Redesigning a Three-Helix Minibinder Against the Repressor ArsR

The target is the regulatory protein ArsR from Flavobacteriaceae, possibly one domain of it; ArsR-family proteins are typically DNA-binding transcriptional repressors.

Target sequence: MGFTKRHIFDKQQNEIASFTKMIGHPARVSIIQHISENQHCNCNELVKAIGLAQPTISQHLAEIRKTGLLSQTVKGKSLFYSINKDKLNECRRILNDFFVKTQINCSK

Starting binder sequence, 85 residues: SKIMKLKKLVKKIIKMLKKQLKKYEDNEDDYDLIEDIIEQLKEMKKIENPQELSVLLDNAINEGEGYIGKKEAKKLKKIIKEILA

Predicted starting complex, target first:
Amino acid sequence: MGFTKRHIFDKQQNEIASFTKMIGHPARVSIIQHISENQHCNCNELVKAIGLAQPTISQHLAEIRKTGLLSQTVKGKSLFYSINKDKLNECRRILNDFFVKTQINCSK
Amino acid sequence: SKIMKLKKLVKKIIKMLKKQLKKYEDNEDDYDLIEDIIEQLKEMKKIENPQELSVLLDNAINEGEGYIGKKEAKKLKKIIKEILA
Repeated sequence: MGFTKRHIFDKQQNEIASFTKMIGHPARVSIIQHISENQHCNCNELVKAIGLAQPTISQHLAEIRKTGLLSQTVKGKSLFYSINKDKLNECRRILNDFFVKTQINCSK
Repeated sequence: SKIMKLKKLVKKIIKMLKKQLKKYEDNEDDYDLIEDIIEQLKEMKKIENPQELSVLLDNAINEGEGYIGKKEAKKLKKIIKEILA
């Protein structure tokens, strides 16, 4: 009943909405920045660096992972996160195209 | 075997999370995240390395802790340690 009717929107509209909704939290922005600056991080490193409780960090990581922006690698007994560069470029291109086309249309 | 016990635990957690979906039918964000965690768990059925599966399963429990409950999540993680011991 209160769910988004995703099937009436095209793929790009849904991708823009999904990515921007995920970015719409300062903790998730901070997590993404930290992972990118350190090439990869585990959850414990993020807890220490950002200062939020582990359950909160884990939930934010899940929200980011859901969009495809994170790559996960198991090393020994730890799970490490890194930025999925191909997905990052895809998101950048889609958002840039949206803003550029919107600006062009507004100038007509 | 360790891998068989871990895969049984994967199936148990999937069942627990599916039951939670009914609670969140009016909350799209929670519903979508629970579904995503379930799909992640389904992909874990393909993993044959017990150490790798245990790490990923522990992570999925952490991601789902808000839906599973803190006490139950601790219990599940303890079971993982016991299987690997």

No laboratory binding measurement informs this text: every structure and every effect described was computed.

The modelled site on the target combined a basic, partly polar helical surface (R6, K21, Q54, S58, Q59, A62, E63, R65, K66) with strand residues V74, S78, L79 and Y81, and F3 and T4 near the chain start. The starting binder met it with helices 2 and 3. On helix 2, E28 packed on target F3 and T4, hydrogen-bonded to T4 and paired with R6; D29 paired with K21, D32 with R6 and D36 with R65. Y31 packed on F3, and L33 on A62 and E63. On helix 3, E52, V55 and L56 packed on V74, the last two also reaching L79, while N59 packed on L79 and hydrogen-bonded to Y81. E63 packed on target A62 and paired with R65.

Each variant below is compared with the template, the best design so far by prediction.

1. The first variant carried D32->Q and D36->E on helix 2 and L56->H on helix 3. In the template, D32 formed a salt bridge with target R6, D36 paired with R65 and packed on K66, and L56 packed on V74 and L79. The variant was predicted to weaken binding greatly, so the starting design remained the template. Q32 hydrogen-bonded to target K66 instead of pairing with R6, E36 kept the contacts of D36, and H56 kept V74 but lost L79. The lost charge pair and the more polar residue at 56 probably both contributed.

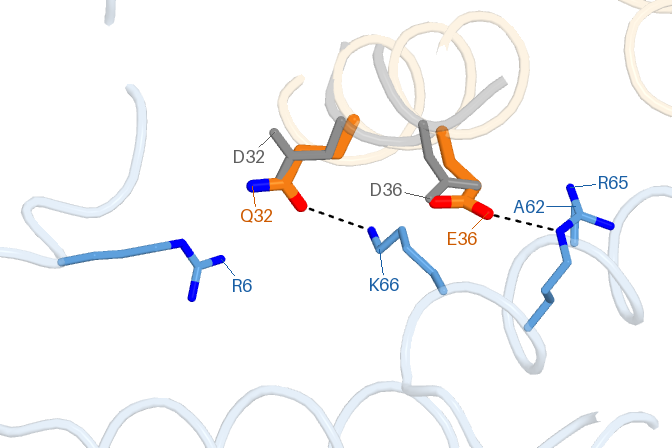
Close-up of D36->E and D32->Q near target R6, A62, R65 and K66, with old side chains gray, new ones orange and target residues blue. Throughout, dashed lines are the polar contacts of just the one model drawn; some don't hold up in repeat predictions, and the text doesn't count them.

2. The next variant combined D36->Y on helix 2 with N62->D on helix 3. D36 paired with target R65 and packed on K66; N62 only grazed Q54 and S58. Computed binding went up, and the variant became the template. Y36 packed on both target R65 and K66 and hydrogen-bonded to R65, while D62 hydrogen-bonded to Q54. The broad aromatic ring probably covered the two long basic side chains better than the short aspartate, though the effects of the two substitutions were not separated. Three contacts gained elsewhere, L33 with target Q59, E65 with P55 and Y67 with Q59, had also appeared in the first variant, so they cannot by themselves account for the gain.

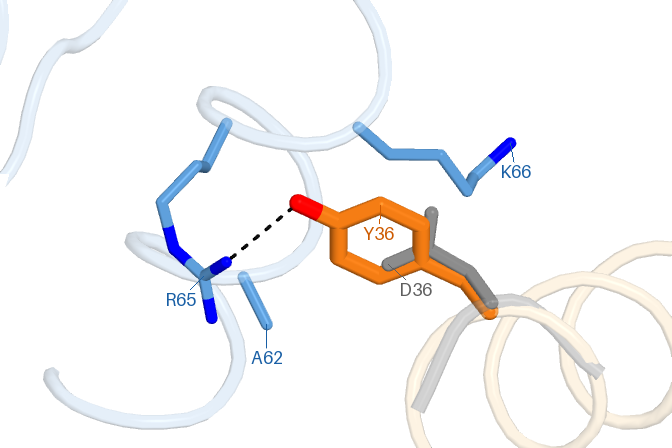
Close-up of D36->Y beside target A62, R65 and K66.

3. Two neighbors on helix 3 were changed together, D62->T and E63->L. D62 hydrogen-bonded to target Q54, and E63 packed on A62 and paired with R65. The variant underperformed badly in silico, and the template was retained. No reliable bound arrangement was obtained, so its new contacts cannot be described. A likely factor is that leucine, being uncharged, could not replace glutamate's charge pairing with R65.

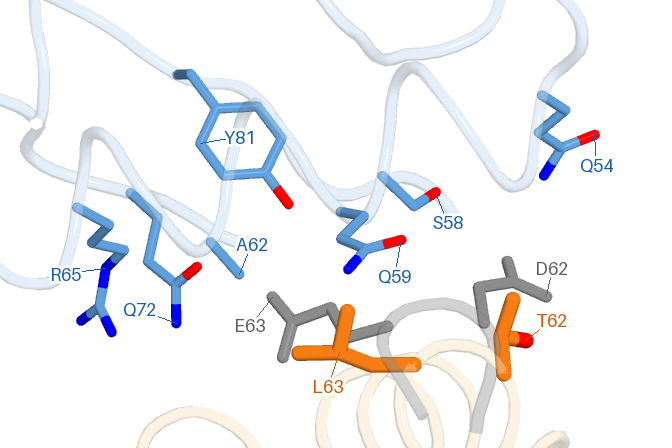
Close-up of E63->L and D62->T near target Q54, S58, Q59, A62, R65, Q72 and Y81.

4. This variant joined D32->L and Y36->W on helix 2 to Q51->W on helix 3. D32 paired with target R6, Y36 packed on R65 and K66 and hydrogen-bonded to R65, and Q51 made only slight contact with G76 and K77. Predicted affinity was far lower, leaving the template unchanged. The model did not settle on a trustworthy interface. Loss of the negative charge facing R6 is one plausible cause, but the contributions of the two tryptophans cannot be separated from it.

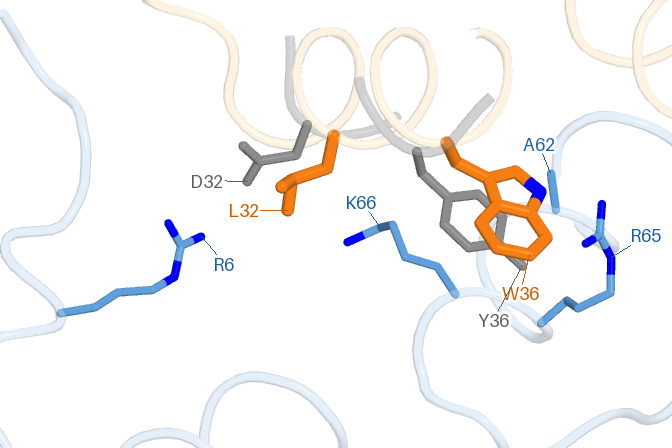
Close-up of Y36->W and D32->L, the variant laid onto the earlier design's pose, with target R6, A62, R65 and K66.

5. Three helix 3 substitutions followed: Q51->L, L56->I and E63->K. Q51 lay at the edge of target G76 and K77, L56 packed on V74, and E63 packed on A62 and paired with R65. The combination was predicted to be strongly deleterious and was not carried forward. Its binding arrangement could not be modelled dependably. The simplest inference concerns E63->K, which placed a positive charge where the template had offered R65 a negative one.

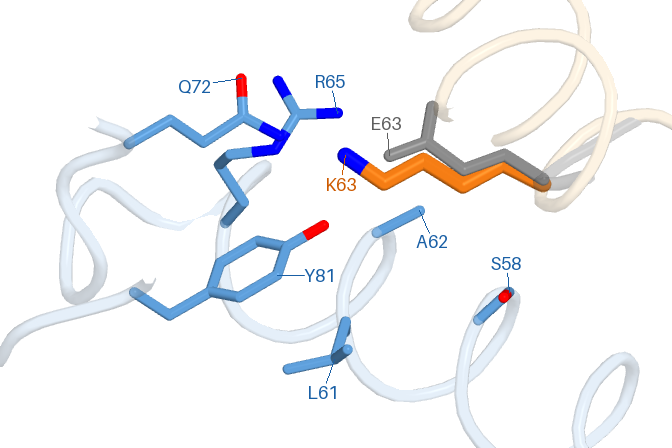
Close-up of E63->K, the variant laid onto the earlier design's pose, with target S58, L61, A62, R65, Q72 and Y81.

6. Helix 2 received E28->Q, D29->M and Y36->M. E28 packed on target F3 and T4, hydrogen-bonded to T4 and its backbone, and paired with R6; D29 paired with K21, and Y36 covered R65 and K66. Computed binding went down sharply, and the template stood. With no dependable pose, replacement contacts remain unknown. Two acidic residues facing basic partners had become uncharged, which probably contributed to the loss.

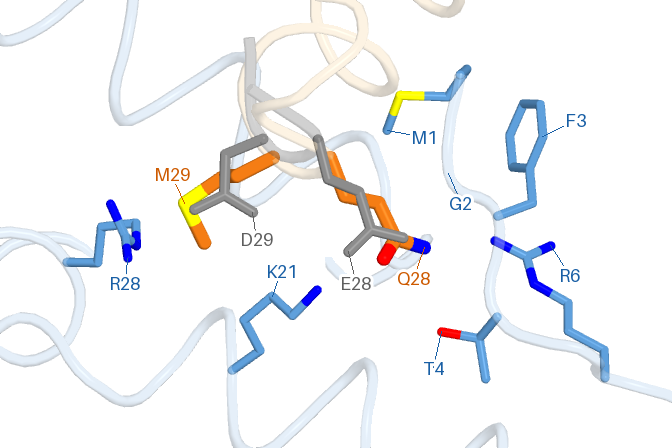
Close-up of E28->Q and D29->M near target M1, G2, F3, T4, R6, K21 and R28.

7. Near the end of the contacting stretch of helix 3, the variant carried E65->Q, G66->A and Y67->F. E65 packed on target P55, G66 had no lasting target contact, and Y67 hydrogen-bonded to Q59. The variant was predicted to strengthen binding and became the new template. Q65 still packed on P55, while A66 and F67 only skimmed Q59. Because a hydrogen bond was lost and little was gained in return, the contacts do not explain the improvement.

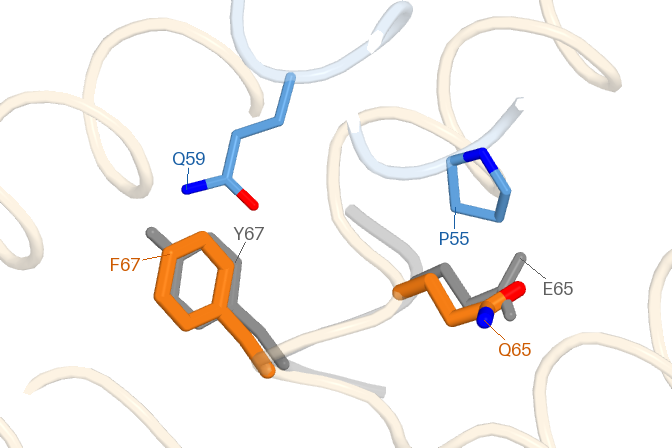
Close-up of E65->Q and Y67->F beside target P55 and Q59.

8. Substitutions at three separate places were combined: E25->K in a loop, D32->G on helix 2 and L56->I on helix 3. E25 lay at the fringe of target F3, D32 paired with R6, and L56 packed on V74 and L79. The variant was predicted to bind less well, and the template was kept. K25 was no closer to F3, G32 only brushed K66, and I56 held V74 but not L79. V55 gained packing on S78. Glycine has no side chain to carry the charge that had paired with R6, a likely part of the loss.

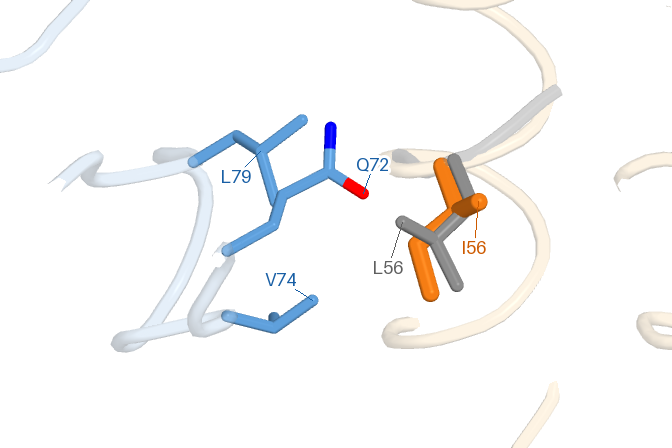
Close-up of L56->I beside target Q72, V74 and L79.

9. Here Y31->D on helix 2 was paired with Q65->K on helix 3. Y31 packed on target F3, and Q65 on P55. Predicted affinity dropped heavily, so neither substitution was retained. D31 had no lasting contact with the target, whereas K65 still packed on P55. Exchanging an aromatic residue for a small charged one beside the hydrophobic F3 is the likelier source of the loss, although the added charge at 65 was not tested alone.

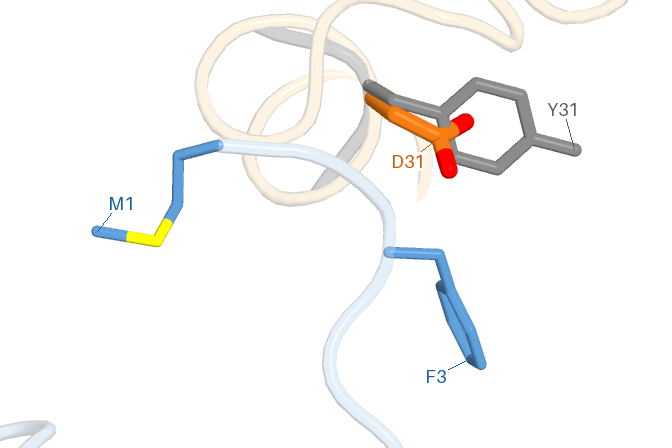
Close-up of Y31->D beside target M1 and F3.

10. The substitutions M16->I on helix 1 and G64->S on helix 3 both lay away from the target, where neither original residue made a steady contact. The variant outperformed the template in silico and replaced it. I16 and S64 made no steady target contact either, so the interface offers no direct explanation. An effect within the binder itself is possible, but the contacts cannot establish one.

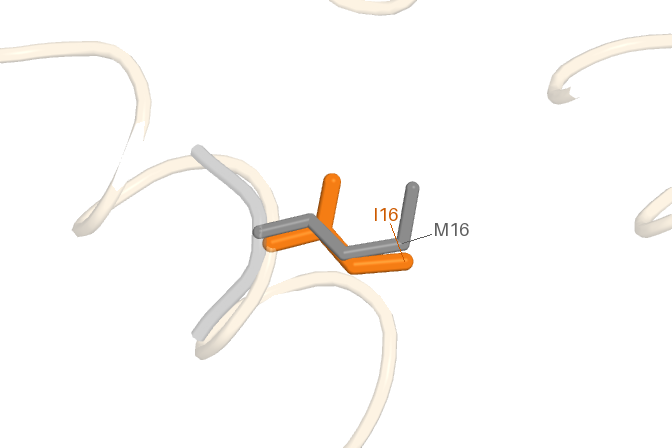
Close-up of M16->I, with no target residue close enough to be drawn.

11. This variant brought together Y24->I on helix 1, E28->F on helix 2 and E63->Y on helix 3. Y24 barely reached target F3. E28 packed on F3 and T4, hydrogen-bonded to T4 and its backbone, and now paired with both R6 and K21; E63 packed on S58 and A62 and paired with R65. The set was predicted to be severely deleterious, and the template did not change. The new interface could not be resolved with confidence. Two glutamates facing basic residues had been replaced by uncharged aromatics, a probable cost.

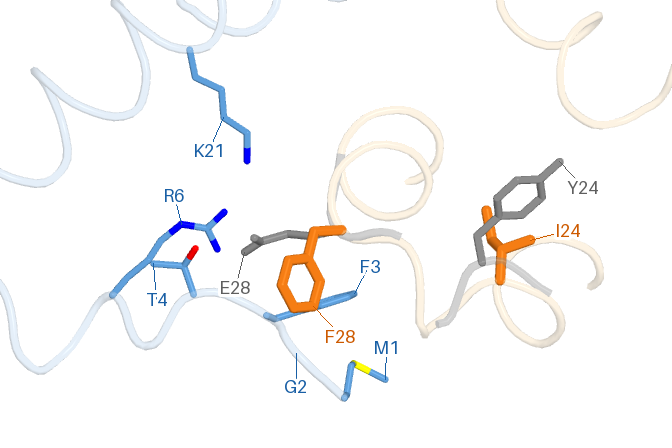
Close-up of E28->F and Y24->I, the variant laid onto the earlier design's pose, with target M1, G2, F3, T4, R6 and K21.

12. L33->Y on helix 2 was combined with E52->L on helix 3. L33 packed on target Q59, A62 and E63, and E52 on V74. Computed binding fell by a large margin, and the template remained in place. The prediction gave no firm position for either new side chain. Tyrosine is larger and more polar than leucine and may have suited the surface around A62 poorly, but the effect of E52->L remains entangled with it.

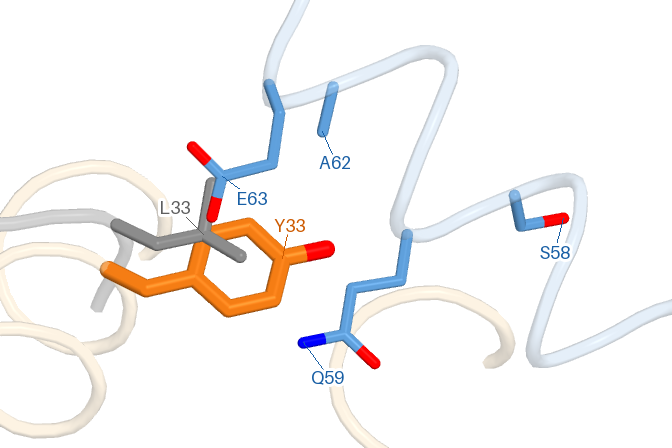
Close-up of L33->Y near target S58, Q59, A62 and E63.

13. Y36->Q on helix 2 and E63->T on helix 3 both altered the surroundings of target R65. Y36 packed on R65 and K66 and hydrogen-bonded to R65; E63 paired with R65 and packed on S58 and A62. The variant was predicted to weaken binding greatly and was set aside. No usable placement emerged. Together the substitutions removed an aromatic ring and a negative charge from the area around R65, which plausibly explains at least part of the drop.

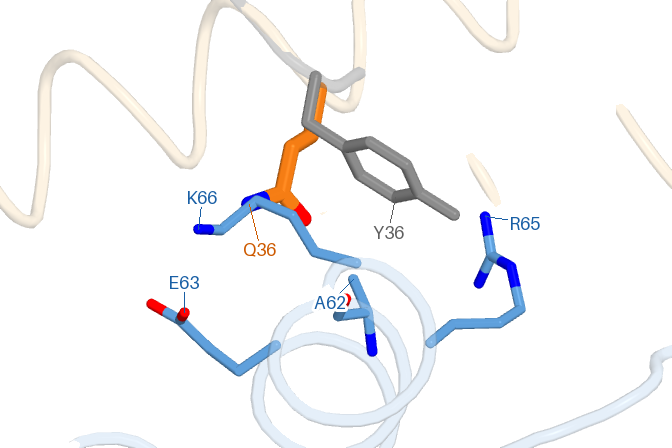
Close-up of Y36->Q, the variant laid onto the earlier design's pose, with target A62, E63, R65 and K66.

14. Y36->Q appeared again, this time with N59->E on helix 3. Y36 had the same contacts with target R65 and K66, while N59 packed on L79 and hydrogen-bonded to Y81. The variant performed far worse in silico, and the template was unchanged. Q36 kept only K66. E59 retained both contacts of N59 and added a hydrogen bond to S58. The loss of aromatic cover over R65 is therefore the more likely cause, though a cost from the new charge at 59 cannot be excluded.

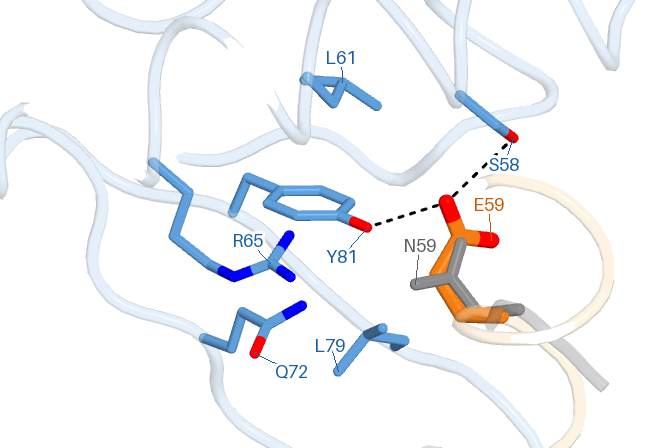
Close-up of N59->E near target S58, L61, R65, Q72, L79 and Y81.

15. Three substitutions were made at once: Y36->F on helix 2, and N59->R and D62->E on helix 3. Y36 packed on target R65 and K66 and hydrogen-bonded to R65, N59 packed on L79 and hydrogen-bonded to Y81, and D62 hydrogen-bonded to Q54. Predicted affinity was lower, and the template was kept. F36 retained the packing, R59 packed on C43 and L79 and hydrogen-bonded to S58, and E62 packed on Q54, P55 and S58. Several polar contacts were lost, including the one phenylalanine could not make without tyrosine's hydroxyl; this may have outweighed the added packing.

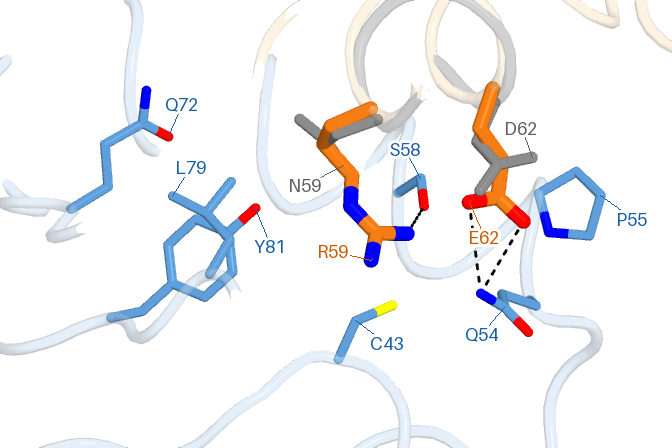
Close-up of N59->R and D62->E near target C43, Q54, P55, S58, Q72, L79 and Y81.

16. D30->S and Q40->W were placed on helix 2. Both original residues were peripheral, D30 near target Q59 and Q40 near R65. The pair was nevertheless predicted to be highly deleterious, and the template was retained. No credible interface was recovered, and the slight original contacts do not explain so large a loss.

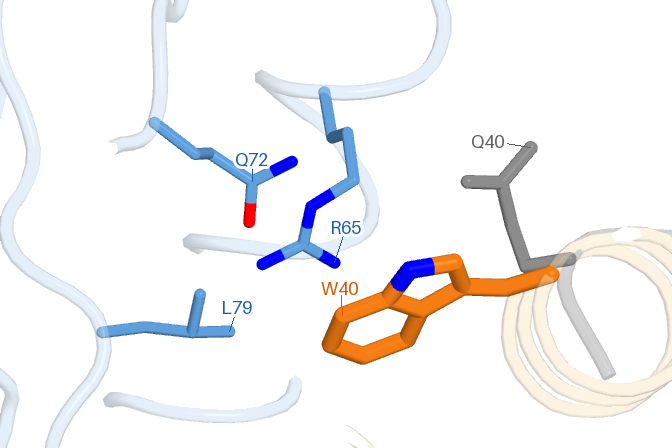
Close-up of Q40->W near target R65, Q72 and L79.

17. E28->Y on helix 2 was tested with V55->L on helix 3. E28 packed on target F3 and T4, hydrogen-bonded to T4 and its backbone, and paired with R6 and K21; V55 packed on V74 and K77. Computed binding went down, and the substitutions were not carried forward. Y28 packed only on G2, while L55 kept V55's contacts and added S78 and L79. The lost charge pairs at 28 are the likelier cause, since the contacts at 55 had grown.

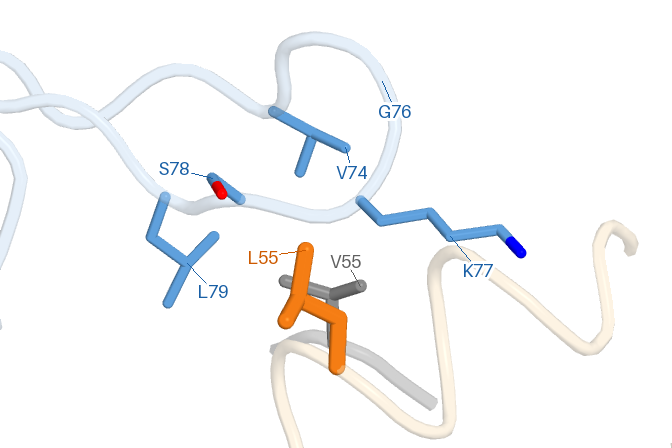
Close-up of V55->L beside target V74, G76, K77, S78 and L79.

18. Helix 2 was changed at three contact positions: E28->L, L33->F and Y36->M. E28 held target F3, T4, R6 and K21 as before, L33 packed on Q59, A62 and E63, and Y36 packed on R65 and K66 and hydrogen-bonded to R65. The variant was predicted to bind far more weakly, leaving the template as it was. The binder shifted on the target: L28 packed on K5, F33 on K66, and M36 on R65 and K66. D30 gained a salt bridge with K66 and Q40 a hydrogen bond to Q72, but L56 lost L79, D62 lost Q54 and E63 lost S58. Removing the charge at 28 may have helped loosen the original arrangement.

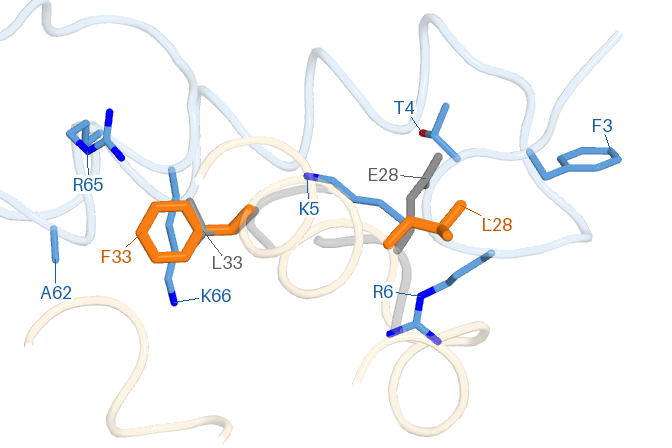
Close-up of E28->L and L33->F, the old binder laid onto the new pose, with target F3, T4, K5, R6, A62, R65 and K66.

19. Y36->D on helix 2 and D62->N on helix 3 restored the starting residues at both positions within the current template. Y36 packed on target R65 and K66 and hydrogen-bonded to R65, and D62 hydrogen-bonded to Q54. Predicted affinity was much lower, and the template stood. D36 formed a salt bridge with R65 and packed on K66, N62 only touched the edges of Q54, P55 and S58, and Q40 gained packing on R65. This agrees with the second variant: as a pair, tyrosine and aspartate were favored, probably because a salt bridge alone did not replace the aromatic cover.

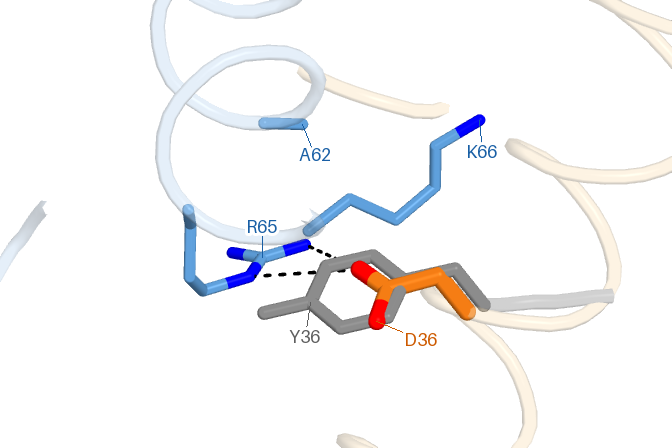
Close-up of Y36->D beside target A62, R65 and K66.

The best design overall was the template established by the tenth variant. It differed from the start by M16->I, D36->Y, N62->D, G64->S, E65->Q, G66->A and Y67->F, and was predicted to bind far more strongly.

Final binder sequence: SKIMKLKKLVKKIIKILKKQLKKYEDNEDDYDLIEYIIEQLKEMKKIENPQELSVLLDNAIDESQAFIGKKEAKKLKKIIKEILA

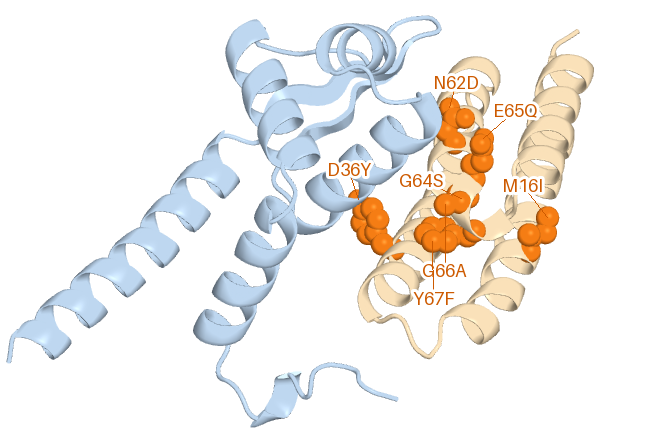
The whole final complex, with the target pale blue, the binder pale orange and the side chains that differ from the start shown as orange spheres.

The predictions favor a binder that meets this target's basic surface with well-placed acids. On helix 2, E28 faced target R6 and K21, D29 faced K21, and D32 faced R6; on helix 3, E63 faced R65. Every variant that replaced any of these residues was predicted to bind less well, whether the newcomer was polar, hydrophobic or, at 63, positively charged. Since the substitutions always came in combinations, the cost of each one remains uncertain.

Position 36 appears to need more than charge. Tyrosine, which packed on target R65 and K66 and hydrogen-bonded to R65, was favored over every alternative tried: aspartate, glutamine, methionine, phenylalanine and tryptophan. Nearby, aspartate at 62 was favored together with Y36, and its hydrogen bond to target Q54 is a reasonable feature to keep.

The hydrophobic contacts seem to call for close fit rather than sheer bulk. Y31 suited target F3, L33 suited the surface around A62, and L56 suited V74 and L79; the alternatives tried there all occurred in weaker predicted variants. At 55, leucine made more contacts than valine without a predicted gain for its variant, so contact number alone is a poor guide. N59 is best kept for its contacts with target L79 and Y81, though neither replacement was tested alone.

What to avoid, then, is removing acids opposite target R6, K21 and R65, placing a positive charge opposite R65, or enlarging side chains merely to gain contact. The favorable changes at 16 and 64 to 67 are worth keeping as groups, but the modelled contacts do not show why they helped.